# Editing an antibody Fv against a putative monooxygenase

An aspartate in a loop, between a helix and a strand, marks this site on a putative monooxygenase from Pseudomonadota. All structures and outcomes here are model predictions, untested by experiment.

Target sequence: MPKPHTVIVVLEARAGKEQALASGLKAVVKPSRSEDTCLEYRLHQNSDNPTQFVLYEQWESREKYQEQFTKLIL

Starting antibody: VH: QVQLVESGGGLIQPGGSLRLSCAASGFTLSRRAMSWVRQAPGKGLEWVSVITKDGNIYYADSVKGRFTISRDNSKNTLYLQMNSLRAEDTAVYYCARTIYDSTTFKYWGQGTLVTVSS VL: QSALTQPPSASGSPGQSVTISCTGTSSNNIGDRPVSWYQQHPGKAPKLMIYEDDYRASGVPDRFSGSKSGNTASLTVSGLQAEDEADYYCSSSDDNGDSAVFGGGTKLTVL

Co-folded model of the target and the binder:
Amino acid sequence: MPKPHTVIVVLEARAGKEQALASGLKAVVKPSRSEDTCLEYRLHQNSDNPTQFVLYEQWESREKYQEQFTKLIL
Amino acid sequence: QVQLVESGGGLIQPGGSLRLSCAASGFTLSRRAMSWVRQAPGKGLEWVSVITKDGNIYYADSVKGRFTISRDNSKNTLYLQMNSLRAEDTAVYYCARTIYDSTTFKYWGQGTLVTVSS
Amino acid sequence: QSALTQPPSASGSPGQSVTISCTGTSSNNIGDRPVSWYQQHPGKAPKLMIYEDDYRASGVPDRFSGSKSGNTASLTVSGLQAEDEADYYCSSSDDNGDSAVFGGGTKLTVL
Repeated sequence: MPKPHTVIVVLEARAGKEQALASGLKAVVKPSRSEDTCLEYRLHQNSDNPTQFVLYEQWESREKYQEQFTKLIL
Repeated sequence: QVQLVESGGGLIQPGGSLRLSCAASGFTLSRRAMSWVRQAPGKGLEWVSVITKDGNIYYADSVKGRFTISRDNSKNTLYLQMNSLRAEDTAVYYCARTIYDSTTFKYWGQGTLVTVSS
Repeated sequence: QSALTQPPSASGSPGQSVTISCTGTSSNNIGDRPVSWYQQHPGKAPKLMIYEDDYRASGVPDRFSGSKSGNTASLTVSGLQAEDEADYYCSSSDDNGDSAVFGGGTKLTVL
């Protein structure tokens, strides 16, 4: 079996767009977590700097991550 | 393509032992939390035990000390060793796989019946 | 007894809506814990319908919806159809998210 693929996505909102980015990111968490090949999907926001967000993701393989990323943007 | 197939159920006398198996396909069992959930005839669902993706093991109070959950990663198989069986253990036993968590059961086998009767 | 309280039965006519409640106890408060709903037809394994309070599982019709307010979760089935006649179970977790608990189940009859 391919080893699990970990993805760390670091995002910074433009000034004044923190809530818009947070809302958009929160909307994909639950659907992503339910995908068959998702092992973990967590959103973090820096409490000291709310423009900063981190997504921690784990997928069954790099190929499965790439397949799911393609589905999400379509 | 995810499939769970339970086996090993049957008729046993009180005080006896059985080992249930759950053969998994379509995913790597050790990467997921896996649970046993049982249902007595005509009754509701009762969670029995879990082995989490981190390898932590928990039991319902009703089976603690009598049942042991385990897995064999090379066979992609989950087990439930049931000792000191009682009439109230009579149930269909389901193997279940969660989504990313330990308590949301997306995939279920069809179950295997254990009957504990004199 | 069940850790979560459900009515033992519910009924409705085709095309109507029915809501099934699921209430935690003081020791099993579900306000901060995820709630799932399962459908079970006779002789079949349970099927996940709703997860994380209000998300439909893949392939579940949009006439099934979930909600939660305080210590009570609800499953609403609108536009009732004959195939919706089944047992329905709510489920949640313990404090740590490690152990599952189930409601006692609700038999839904379509009249």

Numbering runs sequentially along each chain, without an antibody scheme. Each variant is built from the working design, the best so far.

## Heavy-chain p.Lys106Thr + light-chain p.Tyr51Val + p.Glu52Asp + p.Tyr55Ala

Heavy-chain Lys106 forms a salt bridge with target Asp36. The light-chain residues all lie against target Lys30, and the glutamate pairs with target Arg33.

Judged against the working design, these edits confer diminished predicted binding. No reliable pose emerges, but the shorter side chains may fail to reach their partners.

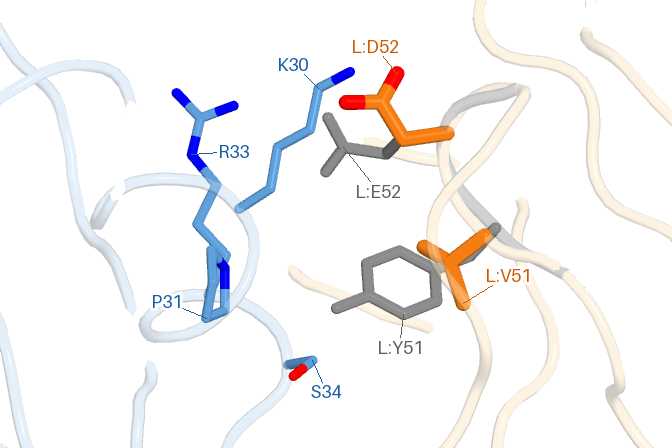
Light-chain p.Glu52Asp + p.Tyr51Val overlaid on the earlier pose near target Lys30 and Arg33, with old side chains gray, new ones orange and target residues blue. Here and below, any dashes link polar atoms that lie close in one sampled model; a bond that most other predictions lack is treated as absent in the text.

## Heavy-chain p.Tyr100Arg + p.Tyr107Glu + light-chain p.Tyr55Phe

Heavy-chain Tyr100 and Tyr107, in CDR-H3, hydrogen-bond to target Arg33 and Asp36 respectively. Light-chain Tyr55 rests on target Lys30 and Pro31.

The predicted binding outcome, compared with the working design, is a loss. The new contacts are uncertain, though both introduced charges could face like charges.

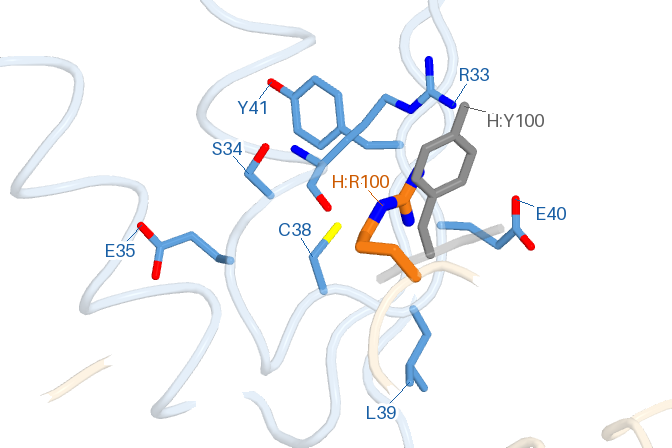
Heavy-chain p.Tyr100Arg near target Arg33 and Glu40.

## Heavy-chain p.Arg31Tyr + p.Arg32Tyr + light-chain p.Asp98Thr

Both CDR-H1 arginines pair with target Glu60 and hydrogen-bond to the target backbone. Light-chain Asp98 has no steady contact.

Built from the working design, this variant is the weaker predicted binder. Its placement is unresolved, but neutral tyrosines cannot supply salt bridges, a plausible cost.

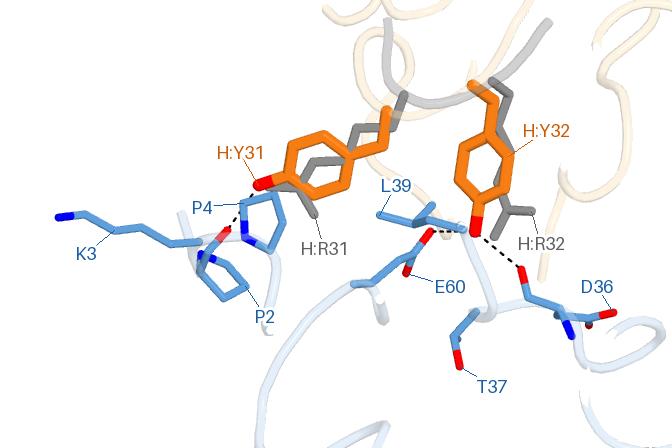
Heavy-chain p.Arg31Tyr + p.Arg32Tyr near target Asp36, Leu39 and Glu60.

## Heavy-chain p.Arg31Asn + light-chain p.Tyr51Gln + p.Tyr55Asp

Heavy-chain Arg31 also lies along target Pro4 and Leu39, while the light-chain tyrosines cover the target helix.

Looking at these edits, the computed binding verdict is unfavorable. No dependable geometry results; smaller polar side chains probably give up useful packing surface.

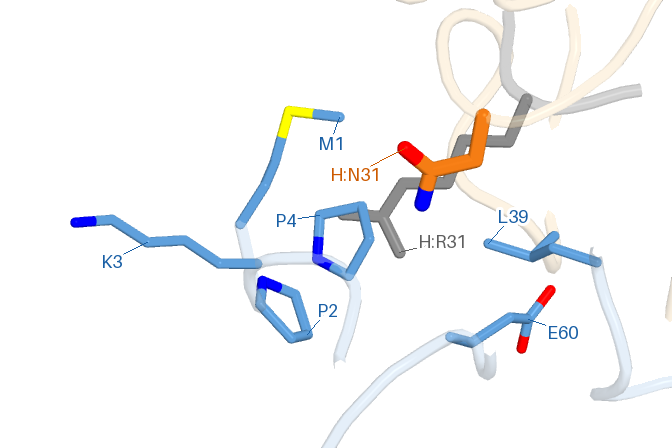
Heavy-chain p.Arg31Asn near target Pro4, Leu39 and Glu60.

## Heavy-chain p.Arg31Trp + p.Tyr100Trp + light-chain p.Ile30Leu + p.Tyr55Trp

Heavy-chain Arg31 and Tyr100 engage target Glu60 and Arg33 respectively. Light-chain Tyr55 sits on the helix, and light-chain Ile30 has no lasting contact.

Judged against the working design, the combination confers improved predicted binding, and all its edits carry forward.

Heavy-chain Trp31 spreads over target Pro2, Lys3, Pro4, Leu39 and Glu60, and heavy-chain Trp100 spans target Arg33 and Glu40. Light-chain Trp55 extends to target Ser34, although hydrogen bonds to that serine disappear. Broader packing may outweigh the lost polar contacts, but no single edit can take the credit.

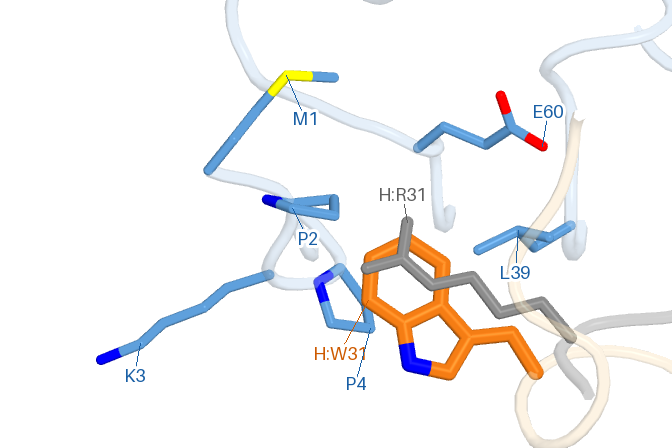
Heavy-chain p.Arg31Trp near target Pro2, Pro4 and Leu39.

## Heavy-chain p.Lys53Phe + p.Arg97Tyr + light-chain p.Tyr51Asp

Heavy-chain Lys53 and Arg97 form salt bridges with target Glu40 and Asp36 respectively. Light-chain Tyr51, a framework residue, touches target Ser34.

The predicted binding outcome, relative to the new working design, is a large loss. Without a trustworthy pose, removing positive partners from an acidic surface is only a likely explanation.

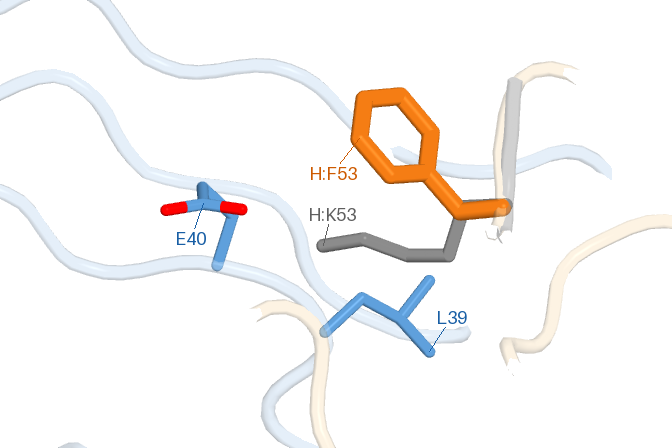
Heavy-chain p.Lys53Phe overlaid on the earlier pose near target Leu39 and Glu40.

## Heavy-chain p.Trp31Gln + p.Arg97Tyr + light-chain p.Trp55Ile

Heavy-chain Trp31 covers the patch around target Pro4, heavy-chain Arg97 pairs with target Asp36, and light-chain Trp55 lies on the helix.

This variant of the working design is predicted to be a much weaker binder. Its contacts are unresolved, but losing broad rings and a salt bridge could all contribute.

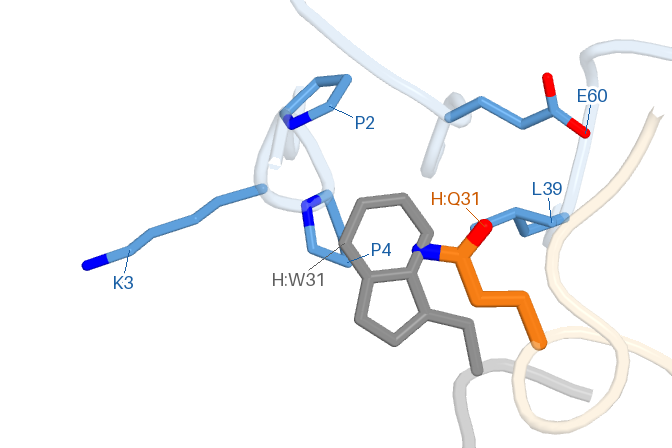
Heavy-chain p.Trp31Gln near target Pro2, Pro4 and Leu39.

## Heavy-chain p.Phe27Trp + p.Arg32Asn + p.Tyr107Trp + light-chain p.Asp54Asn

Heavy-chain Arg32 bonds to the backbone of target Asp36 and Cys38 and pairs with target Glu60, which heavy-chain Phe27 grazes. Heavy-chain Tyr107 engages target Asp36, and light-chain Asp54 pairs with target Lys30.

Here the computed binding verdict is strongly unfavorable. No clear pose results; asparagine presumably cannot replace either charge or the arginine's reach.

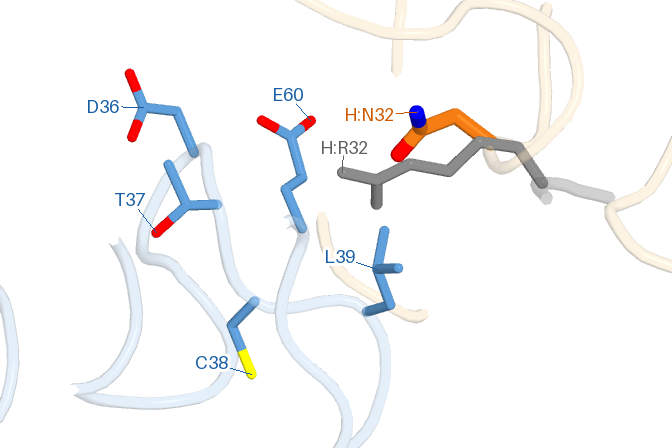
Heavy-chain p.Arg32Asn near target Asp36, Cys38 and Glu60.

## Heavy-chain p.Thr28Val + p.Trp100Asp + p.Tyr107Asn

Heavy-chain Thr28 has no steady partner. The tryptophan lies across target Arg33 and Glu40, and the tyrosine bonds to target Asp36.

Judged against the working design, these edits confer essentially no change in predicted binding and are not kept.

Heavy-chain Asp100 pairs with target Arg33 and bonds to the backbone of target Tyr41, but approaches negatively charged target Glu40. Heavy-chain Asn107 preserves the hydrogen bond. Gains and losses, here and elsewhere, appear to cancel.

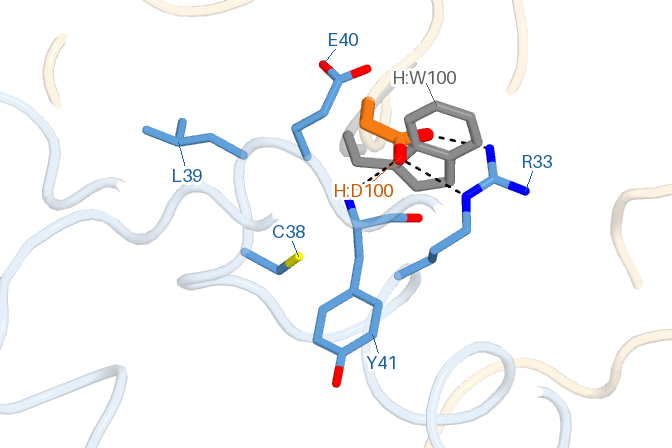
Heavy-chain p.Trp100Asp near target Arg33, Glu40 and Tyr41.

## Heavy-chain p.Arg32Tyr + p.Tyr107Arg + light-chain p.Asp54Gln

Heavy-chain Arg32 and Tyr107 both hold target Asp36, while light-chain Asp54, in CDR-L2, pairs with target Lys30.

The expected binding outcome, against the working design, is a loss. The geometry is uncertain, but the arginine's network may again be missed.

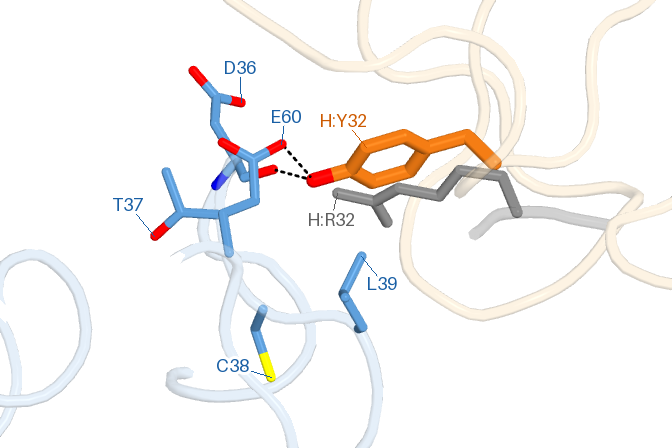
Heavy-chain p.Arg32Tyr near target Asp36, Cys38 and Glu60.

## Heavy-chain p.Asp101Glu + p.Tyr107Trp + light-chain p.Trp55Tyr

Heavy-chain Asp101 lacks a stable contact, heavy-chain Tyr107 meets target Asp36, and light-chain Trp55 covers target Lys30, Pro31 and Ser34.

Built from the working design, this variant is the stronger predicted binder and replaces it.

Heavy-chain Trp107 keeps the hydrogen bond while covering target Ser34 through Asp36. Heavy-chain Glu101 pairs with target Arg42, though close to target Glu40, and light-chain Tyr55 still meets the helix. Heavy-chain Thr28 gains hydrogen bonds to target Glu60, while heavy-chain Lys106 loses its salt bridge. Wider packing may help, but the same tryptophan appeared in an earlier losing combination, so context matters.

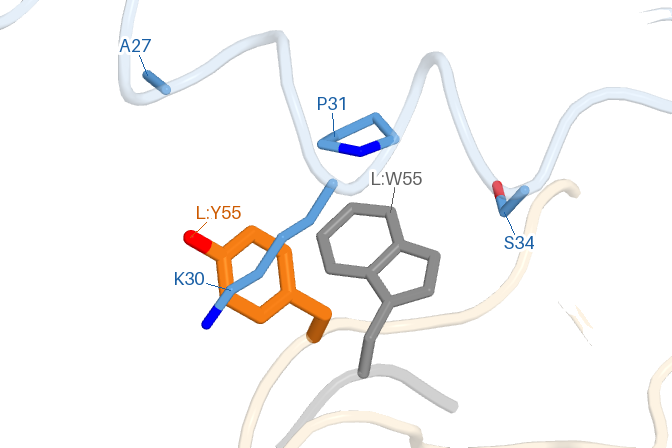
Light-chain p.Trp55Tyr near target Lys30, Pro31 and Ser34.

## Heavy-chain p.Gly26Val + p.Thr28Gly + light-chain p.Tyr51Arg + p.Tyr55Phe

Heavy-chain Gly26 brushes target Thr37, and heavy-chain Thr28 bonds to target Glu60. Both light-chain tyrosines lean on target Lys30.

For this set, the modelled binding verdict is strongly unfavorable. Contacts cannot be assigned, but glycine removes a bonding hydroxyl and arginine may repel the lysine.

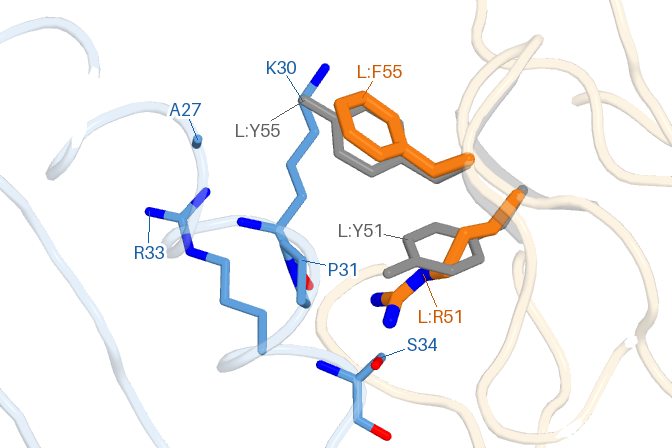
Light-chain p.Tyr51Arg + p.Tyr55Phe overlaid on the earlier pose near target Lys30 and Pro31.

## Heavy-chain p.Trp31Phe + p.Trp100Phe + p.Trp107Tyr

These tryptophans cover the patches around target Pro4, Arg33 and Asp36 respectively. Heavy-chain Trp100 now also hydrogen-bonds to target Glu40.

Judged against the working design, the smaller rings confer greatly diminished predicted binding. No convincing pose remains, suggesting that aromatic character alone cannot replace tryptophan's size or bonding at one or more of these positions.

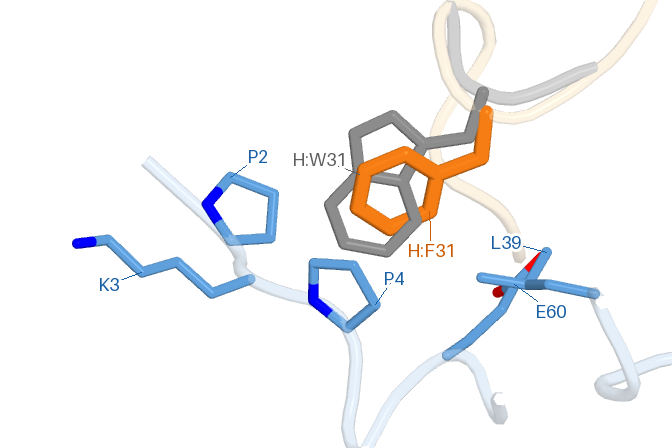
Heavy-chain p.Trp31Phe near target Pro2, Pro4 and Leu39.

## Heavy-chain p.Ala33Tyr + p.Phe105Asn + light-chain p.Asp98Tyr

None of the original residues, in CDR-H1, CDR-H3 and CDR-L3 respectively, touches the target consistently.

The predicted binding outcome, compared with the working design, is a gain, and the edits carry forward. The replacements make no steady contact either, so the contacts do not explain this result.

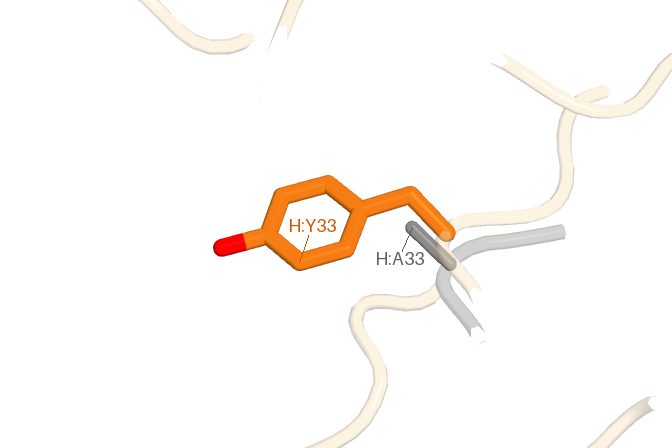
Heavy-chain p.Ala33Tyr, with no target residue close enough to draw.

## Heavy-chain p.Thr28His + p.Trp100Glu + light-chain p.Tyr55Val

Heavy-chain Thr28 and Trp100 hydrogen-bond to target Glu60 and Glu40 respectively. Light-chain Tyr55 rests on the helix.

Derived from the working design, this variant is predicted to bind far more weakly, with no settled pose. Glutamate could repel target Glu40, but aspartate there was tolerated in another combination, so lost bonds and helix packing may matter as much.

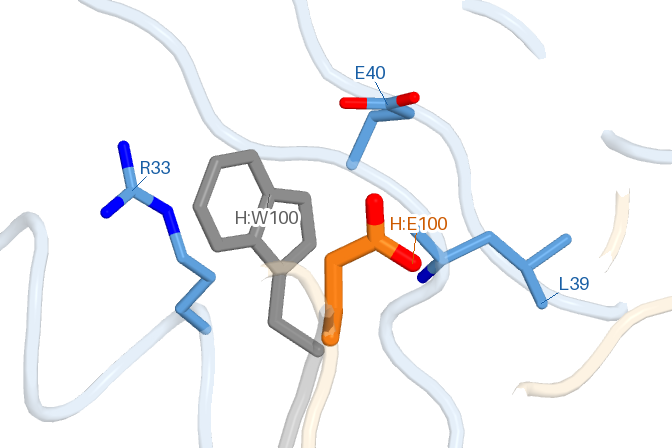
Heavy-chain p.Trp100Glu near target Arg33 and Glu40.

## What this target wants from a binder

The best design carries heavy-chain p.Arg31Trp + p.Ala33Tyr + p.Tyr100Trp + p.Asp101Glu + p.Phe105Asn + p.Tyr107Trp and light-chain p.Ile30Leu + p.Asp98Tyr. Its predicted binding is far better than the starting antibody's, with moderate confidence in the interface.

Final antibody: VH: QVQLVESGGGLIQPGGSLRLSCAASGFTLSWRYMSWVRQAPGKGLEWVSVITKDGNIYYADSVKGRFTISRDNSKNTLYLQMNSLRAEDTAVYYCARTIWESTTNKWWGQGTLVTVSS VL: QSALTQPPSASGSPGQSVTISCTGTSSNNLGDRPVSWYQQHPGKAPKLMIYEDDYRASGVPDRFSGSKSGNTASLTVSGLQAEDEADYYCSSSDDNGYSAVFGGGTKLTVL

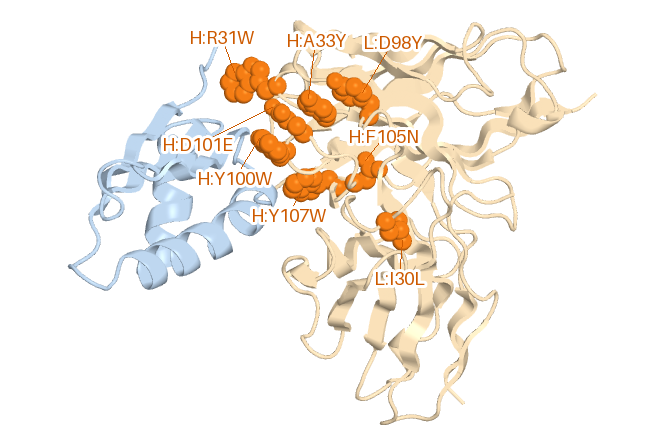
The final complex, with the target pale blue, the binder pale orange and changed side chains as orange spheres.

The predictions favor broad rings at heavy-chain positions 31, 100 and 107, where tryptophans cover target Pro4 and Leu39, Arg33 and Glu40, and Ser34 through Asp36. They also favor partners for the target's acidic loops: heavy-chain Arg32 and Arg97 at the backbone of target Asp36, and heavy-chain Arg32 and Thr28 at target Glu60. Along the helix, they favor light-chain tyrosines at 51 and 55, with acidic light-chain Glu52 beside target Lys30.

Because the edits come in groups, each positional preference is an inference. The combinations to avoid, according to the predictions, replace heavy-chain Arg32, heavy-chain Arg97 or light-chain Tyr51, remove the ring at light-chain position 55, or shrink the heavy-chain tryptophans together.